# Reviewing a minibinder for a bacterial response regulator

The starting design is a 93-residue minibinder that rests its first and third helices against the target, a bacterial response regulator transcription factor. Every structure and binding effect described here is predicted by computation, and none was measured.

Target sequence: MPEYLLLATDDDRQAEEVEATLARATTVVRRVRTGAEVRRECEQSLPDLVLLDLQIGNQGGMAVCMDLRLEEGAGRLGHVPVLMLLDRRPDVFLAKRSGAEGWLIKPLDSIRLRQAARALLAGDTYHDATGAPPPDTPARPEAPATDAEVG

Starting binder sequence: SDGRPLTPAEIAELEDDAAHVAEHYLEYLASSERGRRLFRLAARGDREAYNRLRTAAFPFMGEYGAGMTDQARRIIRRIAGERFDRFVARFRQ

On binder helix 1, Asp16 and Asp17 form salt bridges with target Arg88, and His20 leans on the same arginine. Binder His24 meets target Leu54, Gln55 and Leu94, while binder Tyr25 and Tyr28 cover target Met62, Ala63 and Met66. On helix 3, Phe60, Glu63 and Tyr64 surround target Phe93, with Glu63 also pairing with target Arg97.

Each round mutates the binder and compares it with the reference, the best design so far.

## Round 1: Glu27Arg/Gly67Asp/Met68Tyr

Following Glu27Arg/Gly67Asp/Met68Tyr, the binder is predicted to hold the target more tightly. None of the original residues has a steady contact. Arg27, on helix 1, now lies against target Asn58 and hydrogen-bonds to its backbone. In the loop after helix 3, Asp67 grazes target Ala139 and Arg140, and Tyr68 brushes that arginine too. The pose shifts, and binder Tyr64 gains target Pro90. A broader interface may explain the gain, though no single mutation can be credited. This variant becomes the reference.

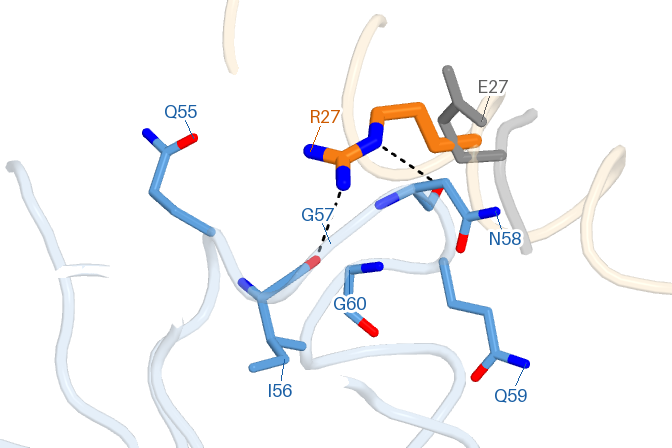
Glu27Arg near target Gln55, Asn58 and Gln59, with the old side chain gray, the new one orange and target residues blue. Dashes in these pictures mark polar contacts in a single prediction; the text counts only contacts that most of the models share.

## Round 2: Asp16Lys/Tyr64Ser

Once Asp16Lys/Tyr64Ser is made, the predicted interaction is severely undermined, and the binder cannot be placed reliably. In the reference, Asp16 only just reaches target Arg88, while Tyr64 covers target Pro90 and Phe93. Lysine would bring like charges together, and serine is probably too small to replace the ring. The reference stands.

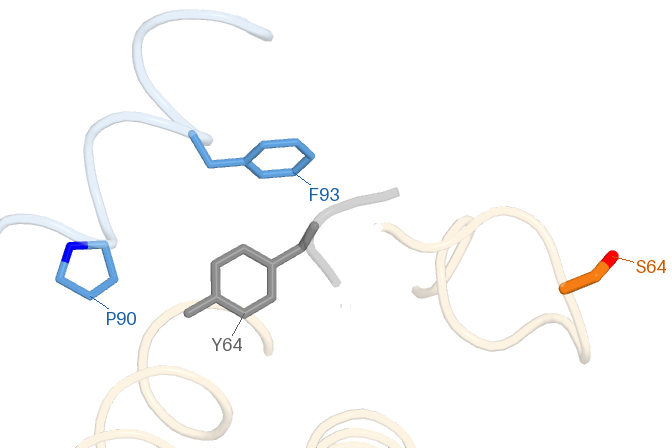
Tyr64Ser, laid onto the earlier pose, beside target Pro90 and Phe93.

## Round 3: Arg4Phe/Tyr28Ile/Glu63Ala

Given Arg4Phe/Tyr28Ile/Glu63Ala, the binder is expected to bind far worse, with no dependable pose. Arg4, in the N-terminal loop, has no steady contact to lose, so the other sites are likelier causes. Isoleucine lacks the reach of Tyr28 across target Met62, Ala63 and Met66, and alanine cannot form the Glu63 salt bridge to target Arg97. All three are dropped.

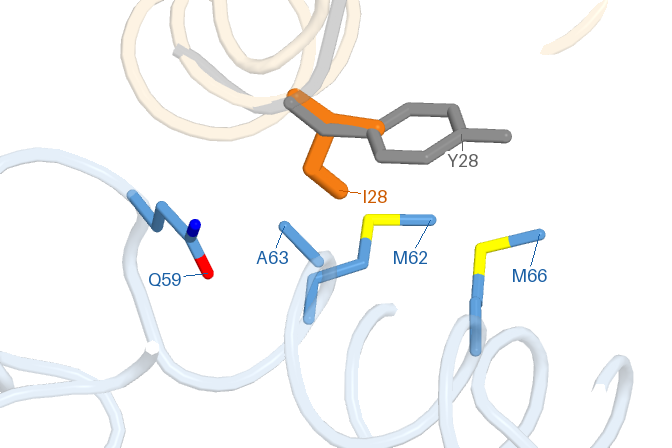
Tyr28Ile, laid onto the earlier pose, near target Met62, Ala63 and Met66.

## Round 4: Arg4Met/Phe60Ile

Where Arg4Met/Phe60Ile is made, predicted affinity is roughly preserved. Position 4 still has no steady contact. Phe60 touches target Met62, Phe93, Leu94 and Arg97, whereas Ile60 keeps only Phe93. Binder Val21 also picks up target Phe93, perhaps compensating. The ring at 60 appears dispensable, but the reference is unchanged.

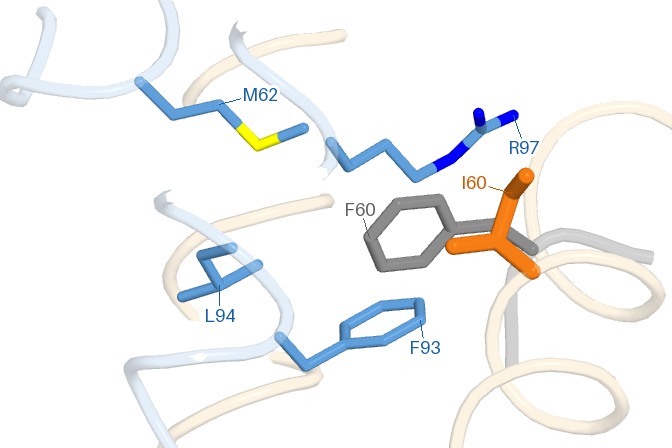
Phe60Ile among target Met62, Phe93, Leu94 and Arg97.

## Round 5: Asp2Pro/His24Ile

In simulations of the complex, the Asp2Pro/His24Ile variant is predicted to bind more favorably than the reference. Neither residue at loop position 2 makes a steady contact. Ile24 keeps the histidine's contacts with target Leu54 and Leu94 and adds target Gln55, although binder Arg27 loses its hydrogen bond to target Asn58. A nonpolar side chain plausibly suits the leucines better, but the proline may contribute indirectly. Both mutations enter the reference.

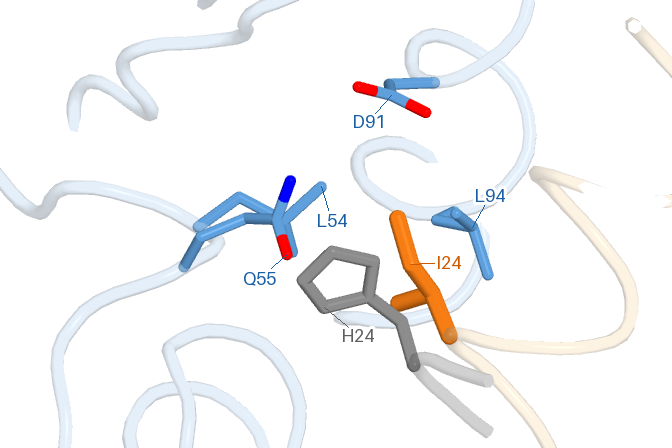
His24Ile beside target Leu54, Gln55 and Leu94.

## Round 6: Glu10Lys/Tyr28Lys/Ala72Gln

Introduced into the binder, Glu10Lys/Tyr28Lys/Ala72Gln compromises predicted affinity. In the reference, Glu10 on helix 1 touches target Pro138, Ala72 on helix 4 touches target Ala139, and Tyr28 covers the target's methionine patch. The variant sits differently, and none of the replacements holds a steady contact. Lysine seems a poor substitute for a ring on a nonpolar surface, though any of the mutations could matter. None is kept.

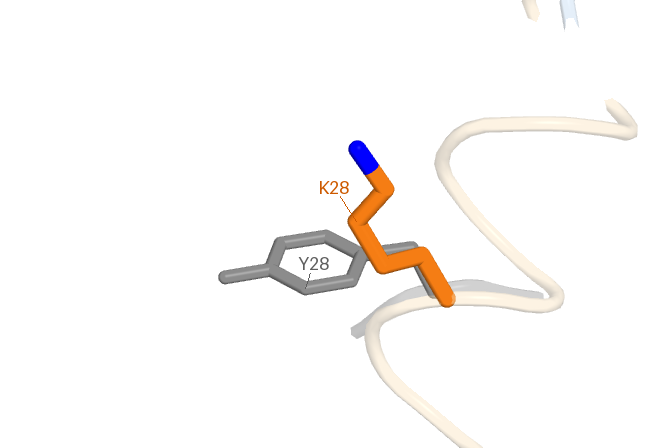
Tyr28Lys, with the old binder laid onto the new pose and no target residue close enough to draw.

## Round 7: Arg4Lys/Asp16Ser/Tyr64Leu

Following Arg4Lys/Asp16Ser/Tyr64Leu, the binder is predicted to bind much less tightly, and its placement becomes uncertain. In the current reference, Arg4 touches target Pro138, Asp16 forms a salt bridge with target Arg88, and Tyr64 rests on target Phe93. Serine removes the charge, and leucine, though hydrophobic, offers no aromatic face. Either could explain the loss, and the reference stays.

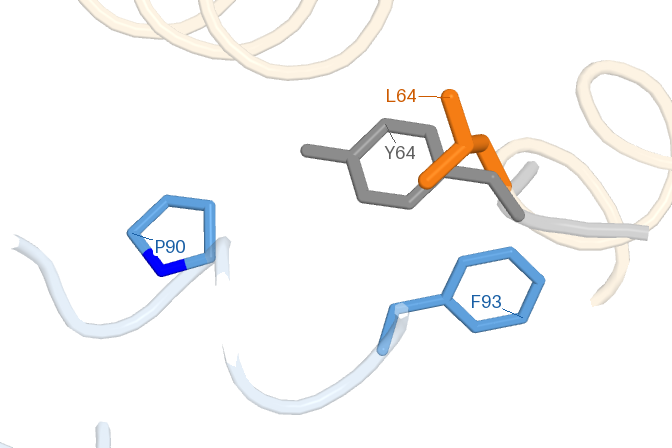
Tyr64Leu, laid onto the earlier pose, beside target Pro90 and Phe93.

## Round 8: Phe60Ile/Glu63Val

Once Phe60Ile/Glu63Val is made, the modelled interaction is greatly weakened. The pose changes, and both helix 3 positions lose steady contact with the target, including the salt bridge from Glu63 to target Arg97. Because Ile60 is tolerated in round 4, losing the glutamate is the likelier cause, although that comparison uses an earlier reference. The pair is discarded.

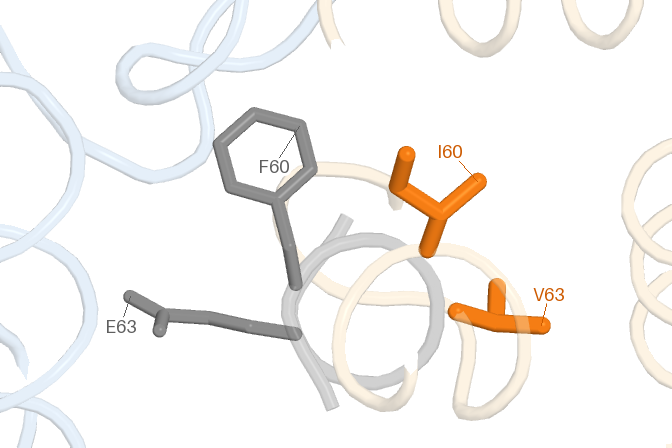
Phe60Ile/Glu63Val, with the old binder laid onto the new pose and no target residue near enough to show.

## Round 9: Ala9Glu/Asp67Gly/Tyr68Phe

If the binder receives Ala9Glu/Asp67Gly/Tyr68Phe, it is predicted to bind worse. Position 9, on helix 1, has no steady contact either way. Asp67 skims target Arg140 and Pro141, while Gly67 skims target Pro141 through Ala143. Phe68 loses the tyrosine's hold on target Ala139 and Arg140. The missing hydroxyl, or a more flexible glycine loop, may loosen this edge. The reference is retained.

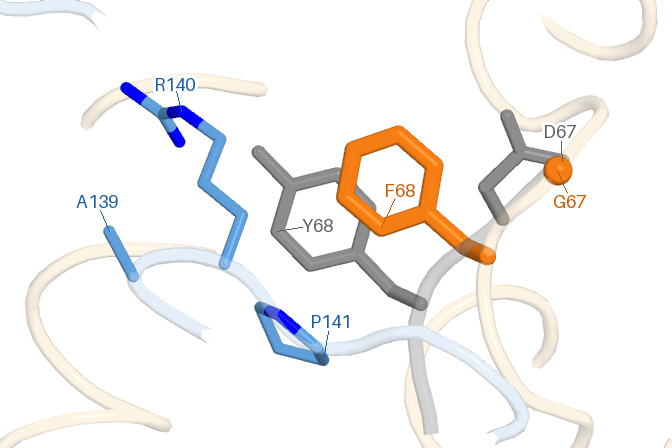
Tyr68Phe and Asp67Gly near target Ala139, Arg140 and Pro141.

## Round 10: Arg4Lys/Ile24Tyr/Tyr28Arg

Where Arg4Lys/Ile24Tyr/Tyr28Arg is made, predicted affinity falls steeply, and no trustworthy pose emerges. Beyond altering the Arg4 contact with target Pro138, this changes both hydrophobic sites along helix 1. Tyrosine may be too bulky where Ile24 fits against target Leu54 and Leu94, and Arg28 would bring charge to the target's methionines. Nothing carries forward.

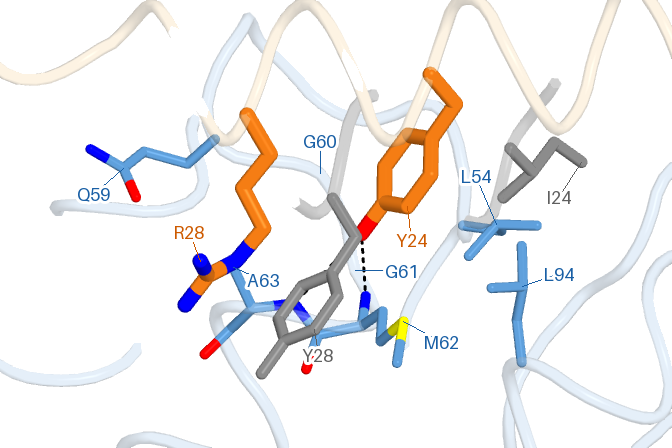
Ile24Tyr and Tyr28Arg near target Leu54, Met62, Ala63 and Leu94.

## Round 11: Ser1Tyr/Asp16Lys/Tyr68Phe

In simulations, the Ser1Tyr/Asp16Lys/Tyr68Phe variant is predicted to bind far less favorably than the reference and has no well-defined position. The terminal Ser1 has only a glancing contact with target Pro141. More plausible causes are the reversed charge at 16, opposite target Arg88, and the change to Tyr68, which lies against target Ala139 and Arg140. The variant is set aside.

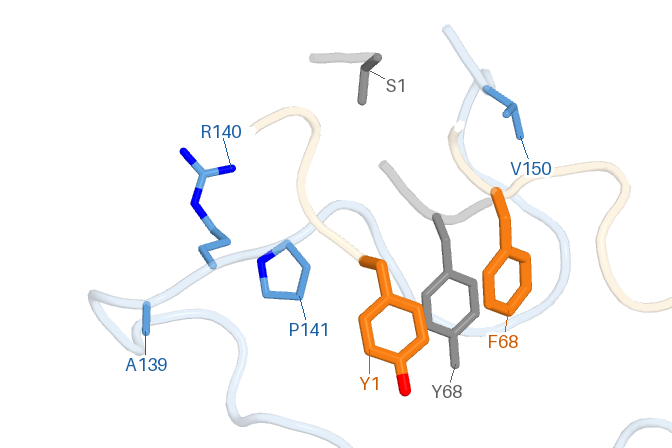
Tyr68Phe and Ser1Tyr with target Ala139, Arg140, Pro141 and Val150.

## Round 12: Val21Ile/Phe60Tyr

Introducing Val21Ile/Phe60Tyr sharply lowers the computed affinity. On helix 1, Ile21 keeps the valine's contacts with target Pro90 and Leu94. Tyr60 retains target Phe93 but loses target Leu94 and Arg97. Lost contacts alone do not explain this, since Ile60 loses them harmlessly in round 4. Added bulk or a poorly accommodated hydroxyl may be responsible. The reference holds.

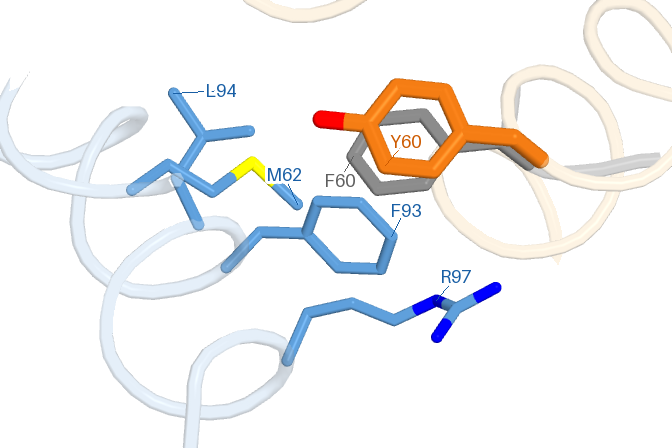
Phe60Tyr beside target Met62, Phe93, Leu94 and Arg97.

## Round 13: Arg27Glu/Phe60Lys

Following Arg27Glu/Phe60Lys, the binder is expected to bind much more weakly, and its pose is unresolved. Reverting to glutamate removes the arginine that now hydrogen-bonds to target Gln55. Lys60 would place a positive charge beside target Phe93, Leu94 and Arg97, where both burial and repulsion are probably costly. Neither mutation is adopted.

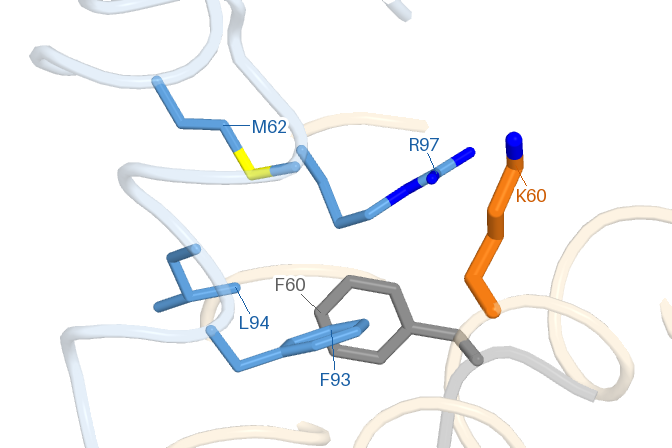
Phe60Lys near target Met62, Phe93, Leu94 and Arg97.

## Round 14: Asp16Arg/Tyr25His/Arg27Ile

Once Asp16Arg/Tyr25His/Arg27Ile is made, the predicted interaction is badly undermined. Arg16 sits close to target Arg88, replacing a salt bridge with like charges. The smaller His25 only brushes target Met62, which the tyrosine rests against. Ile27 cannot hydrogen-bond to target Gln55 and merely grazes target Gln59. Each of these helix 1 changes could contribute, and all are dropped.

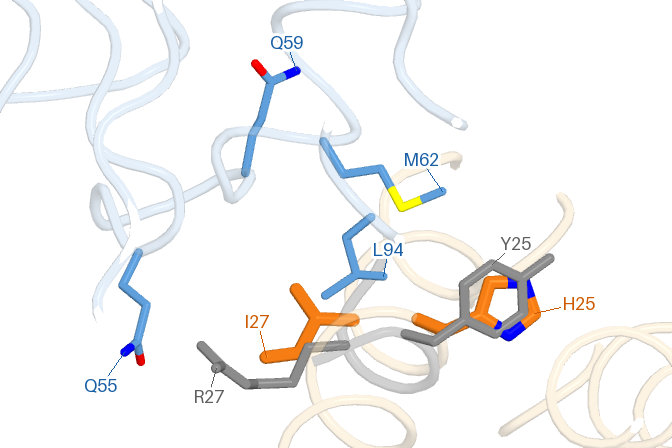
Tyr25His and Arg27Ile near target Gln55, Gln59, Met62 and Leu94.

## Round 15: His20Arg/Ile24Lys/Glu63His

Given His20Arg/Ile24Lys/Glu63His, the binder is predicted to bind far worse, without a credible pose. His20 lies against target Arg88 and hydrogen-bonds to target Asp91, so an arginine here could be repelled by the former despite suiting the latter. Lys24 would put charge between the target's leucines, and His63 lacks the negative charge that pairs with target Arg97. The reference remains.

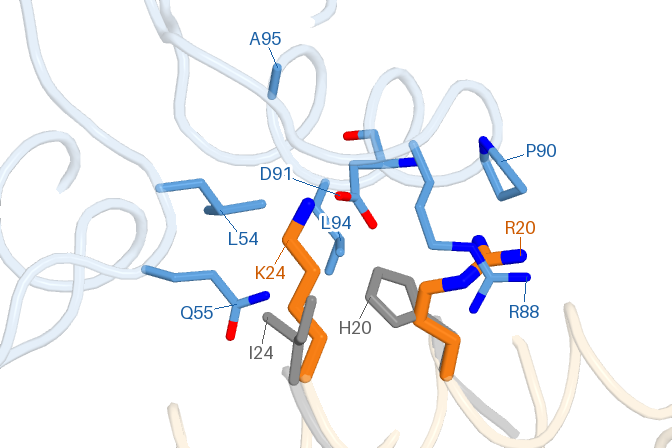
Ile24Lys and His20Arg, laid onto the earlier pose, near target Leu54, Arg88, Asp91 and Leu94.

## Round 16: Phe60Val/Arg78Glu

Where Phe60Val/Arg78Glu is made, predicted affinity climbs. Val60 keeps target Phe93 and Arg97 but gives up target Leu94, which binder Tyr25 now reaches. Position 78, on helix 4, has no steady contact before or after. The smaller side chain at 60 may let helix 1 settle more closely, though an indirect effect of Glu78 cannot be excluded. This becomes the reference.

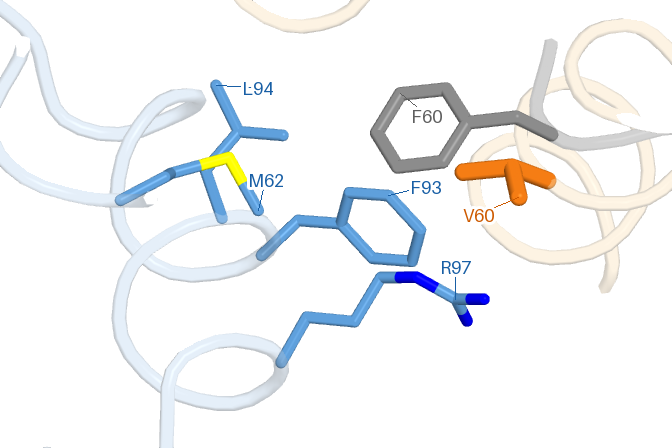
Phe60Val among target Met62, Phe93, Leu94 and Arg97.

## Round 17: Ser1Ala/Asp16Gln/Asp67Pro

In simulations, the Ser1Ala/Asp16Gln/Asp67Pro variant is predicted to bind much less favorably than the reference and cannot be positioned with confidence. Ser1 and Asp67 make only light contact with target Pro141 and Arg140, respectively. Neutral glutamine cannot keep the salt bridge to target Arg88, and proline may distort the binder's loop. These mutations are not kept.

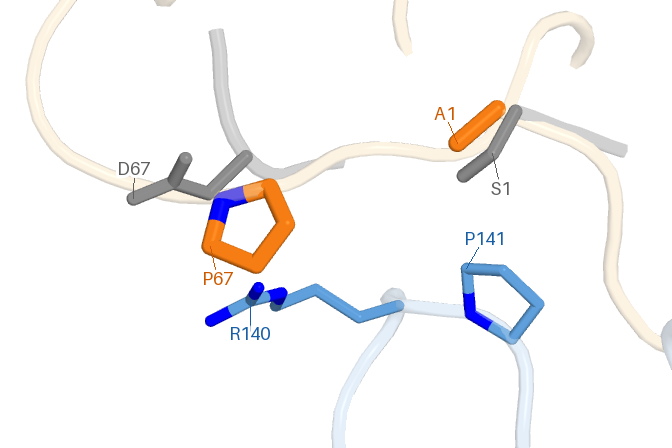
Asp67Pro and Ser1Ala, laid onto the earlier pose, near target Arg140 and Pro141.

## The resulting design

The best design comes from round 16 and carries Asp2Pro/His24Ile/Glu27Arg/Phe60Val/Gly67Asp/Met68Tyr/Arg78Glu. It is predicted to bind far better than the start, with a confidently modelled interface.

Final binder sequence: SPGRPLTPAEIAELEDDAAHVAEIYLRYLASSERGRRLFRLAARGDREAYNRLRTAAFPVMGEYGADYTDQARRIIREIAGERFDRFVARFRQ

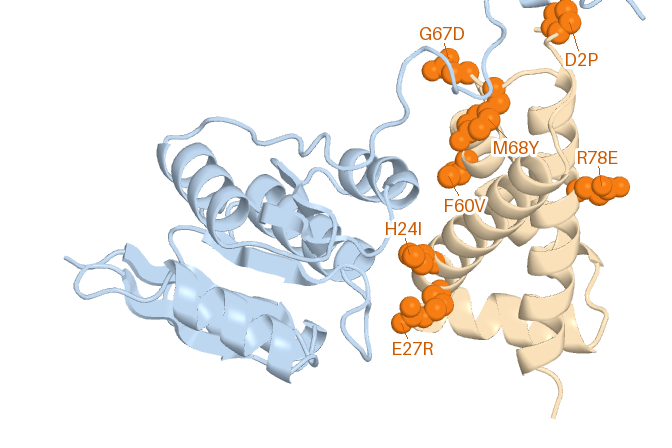
The whole final complex, with the target pale blue, the binder pale orange and side chains that differ from the start as orange spheres.

## What this target wants

The predictions favor a hydrophobic center flanked by acidic residues. Binder Asp16 and Asp17 pair with target Arg88, Glu63 pairs with target Arg97, and His20 hydrogen-bonds to target Asp91. Every variant replacing Asp16 or Glu63 fares far worse, although each also carries other mutations.

In the center, the models favor compact nonpolar side chains at binder positions 21, 24 and 60: valine against target Pro90 and Leu94, isoleucine against target Leu54 and Leu94, and valine against target Phe93. Tyrosines suit the surrounding surface, with Tyr25 and Tyr28 over the target's methionine patch and Tyr64 on target Pro90 and Phe93. At the edge, binder Tyr68 and Thr69 engage target Ala139, the threonine through hydrogen bonds to its backbone. Arg27 and Asp67 are reasonable to retain, though their individual contributions are unresolved.

The predictions argue against positive charge facing target Arg88 or Arg97, lysine or tyrosine at binder positions 24 and 60, and giving up the tyrosines at 25, 28, 64 and 68.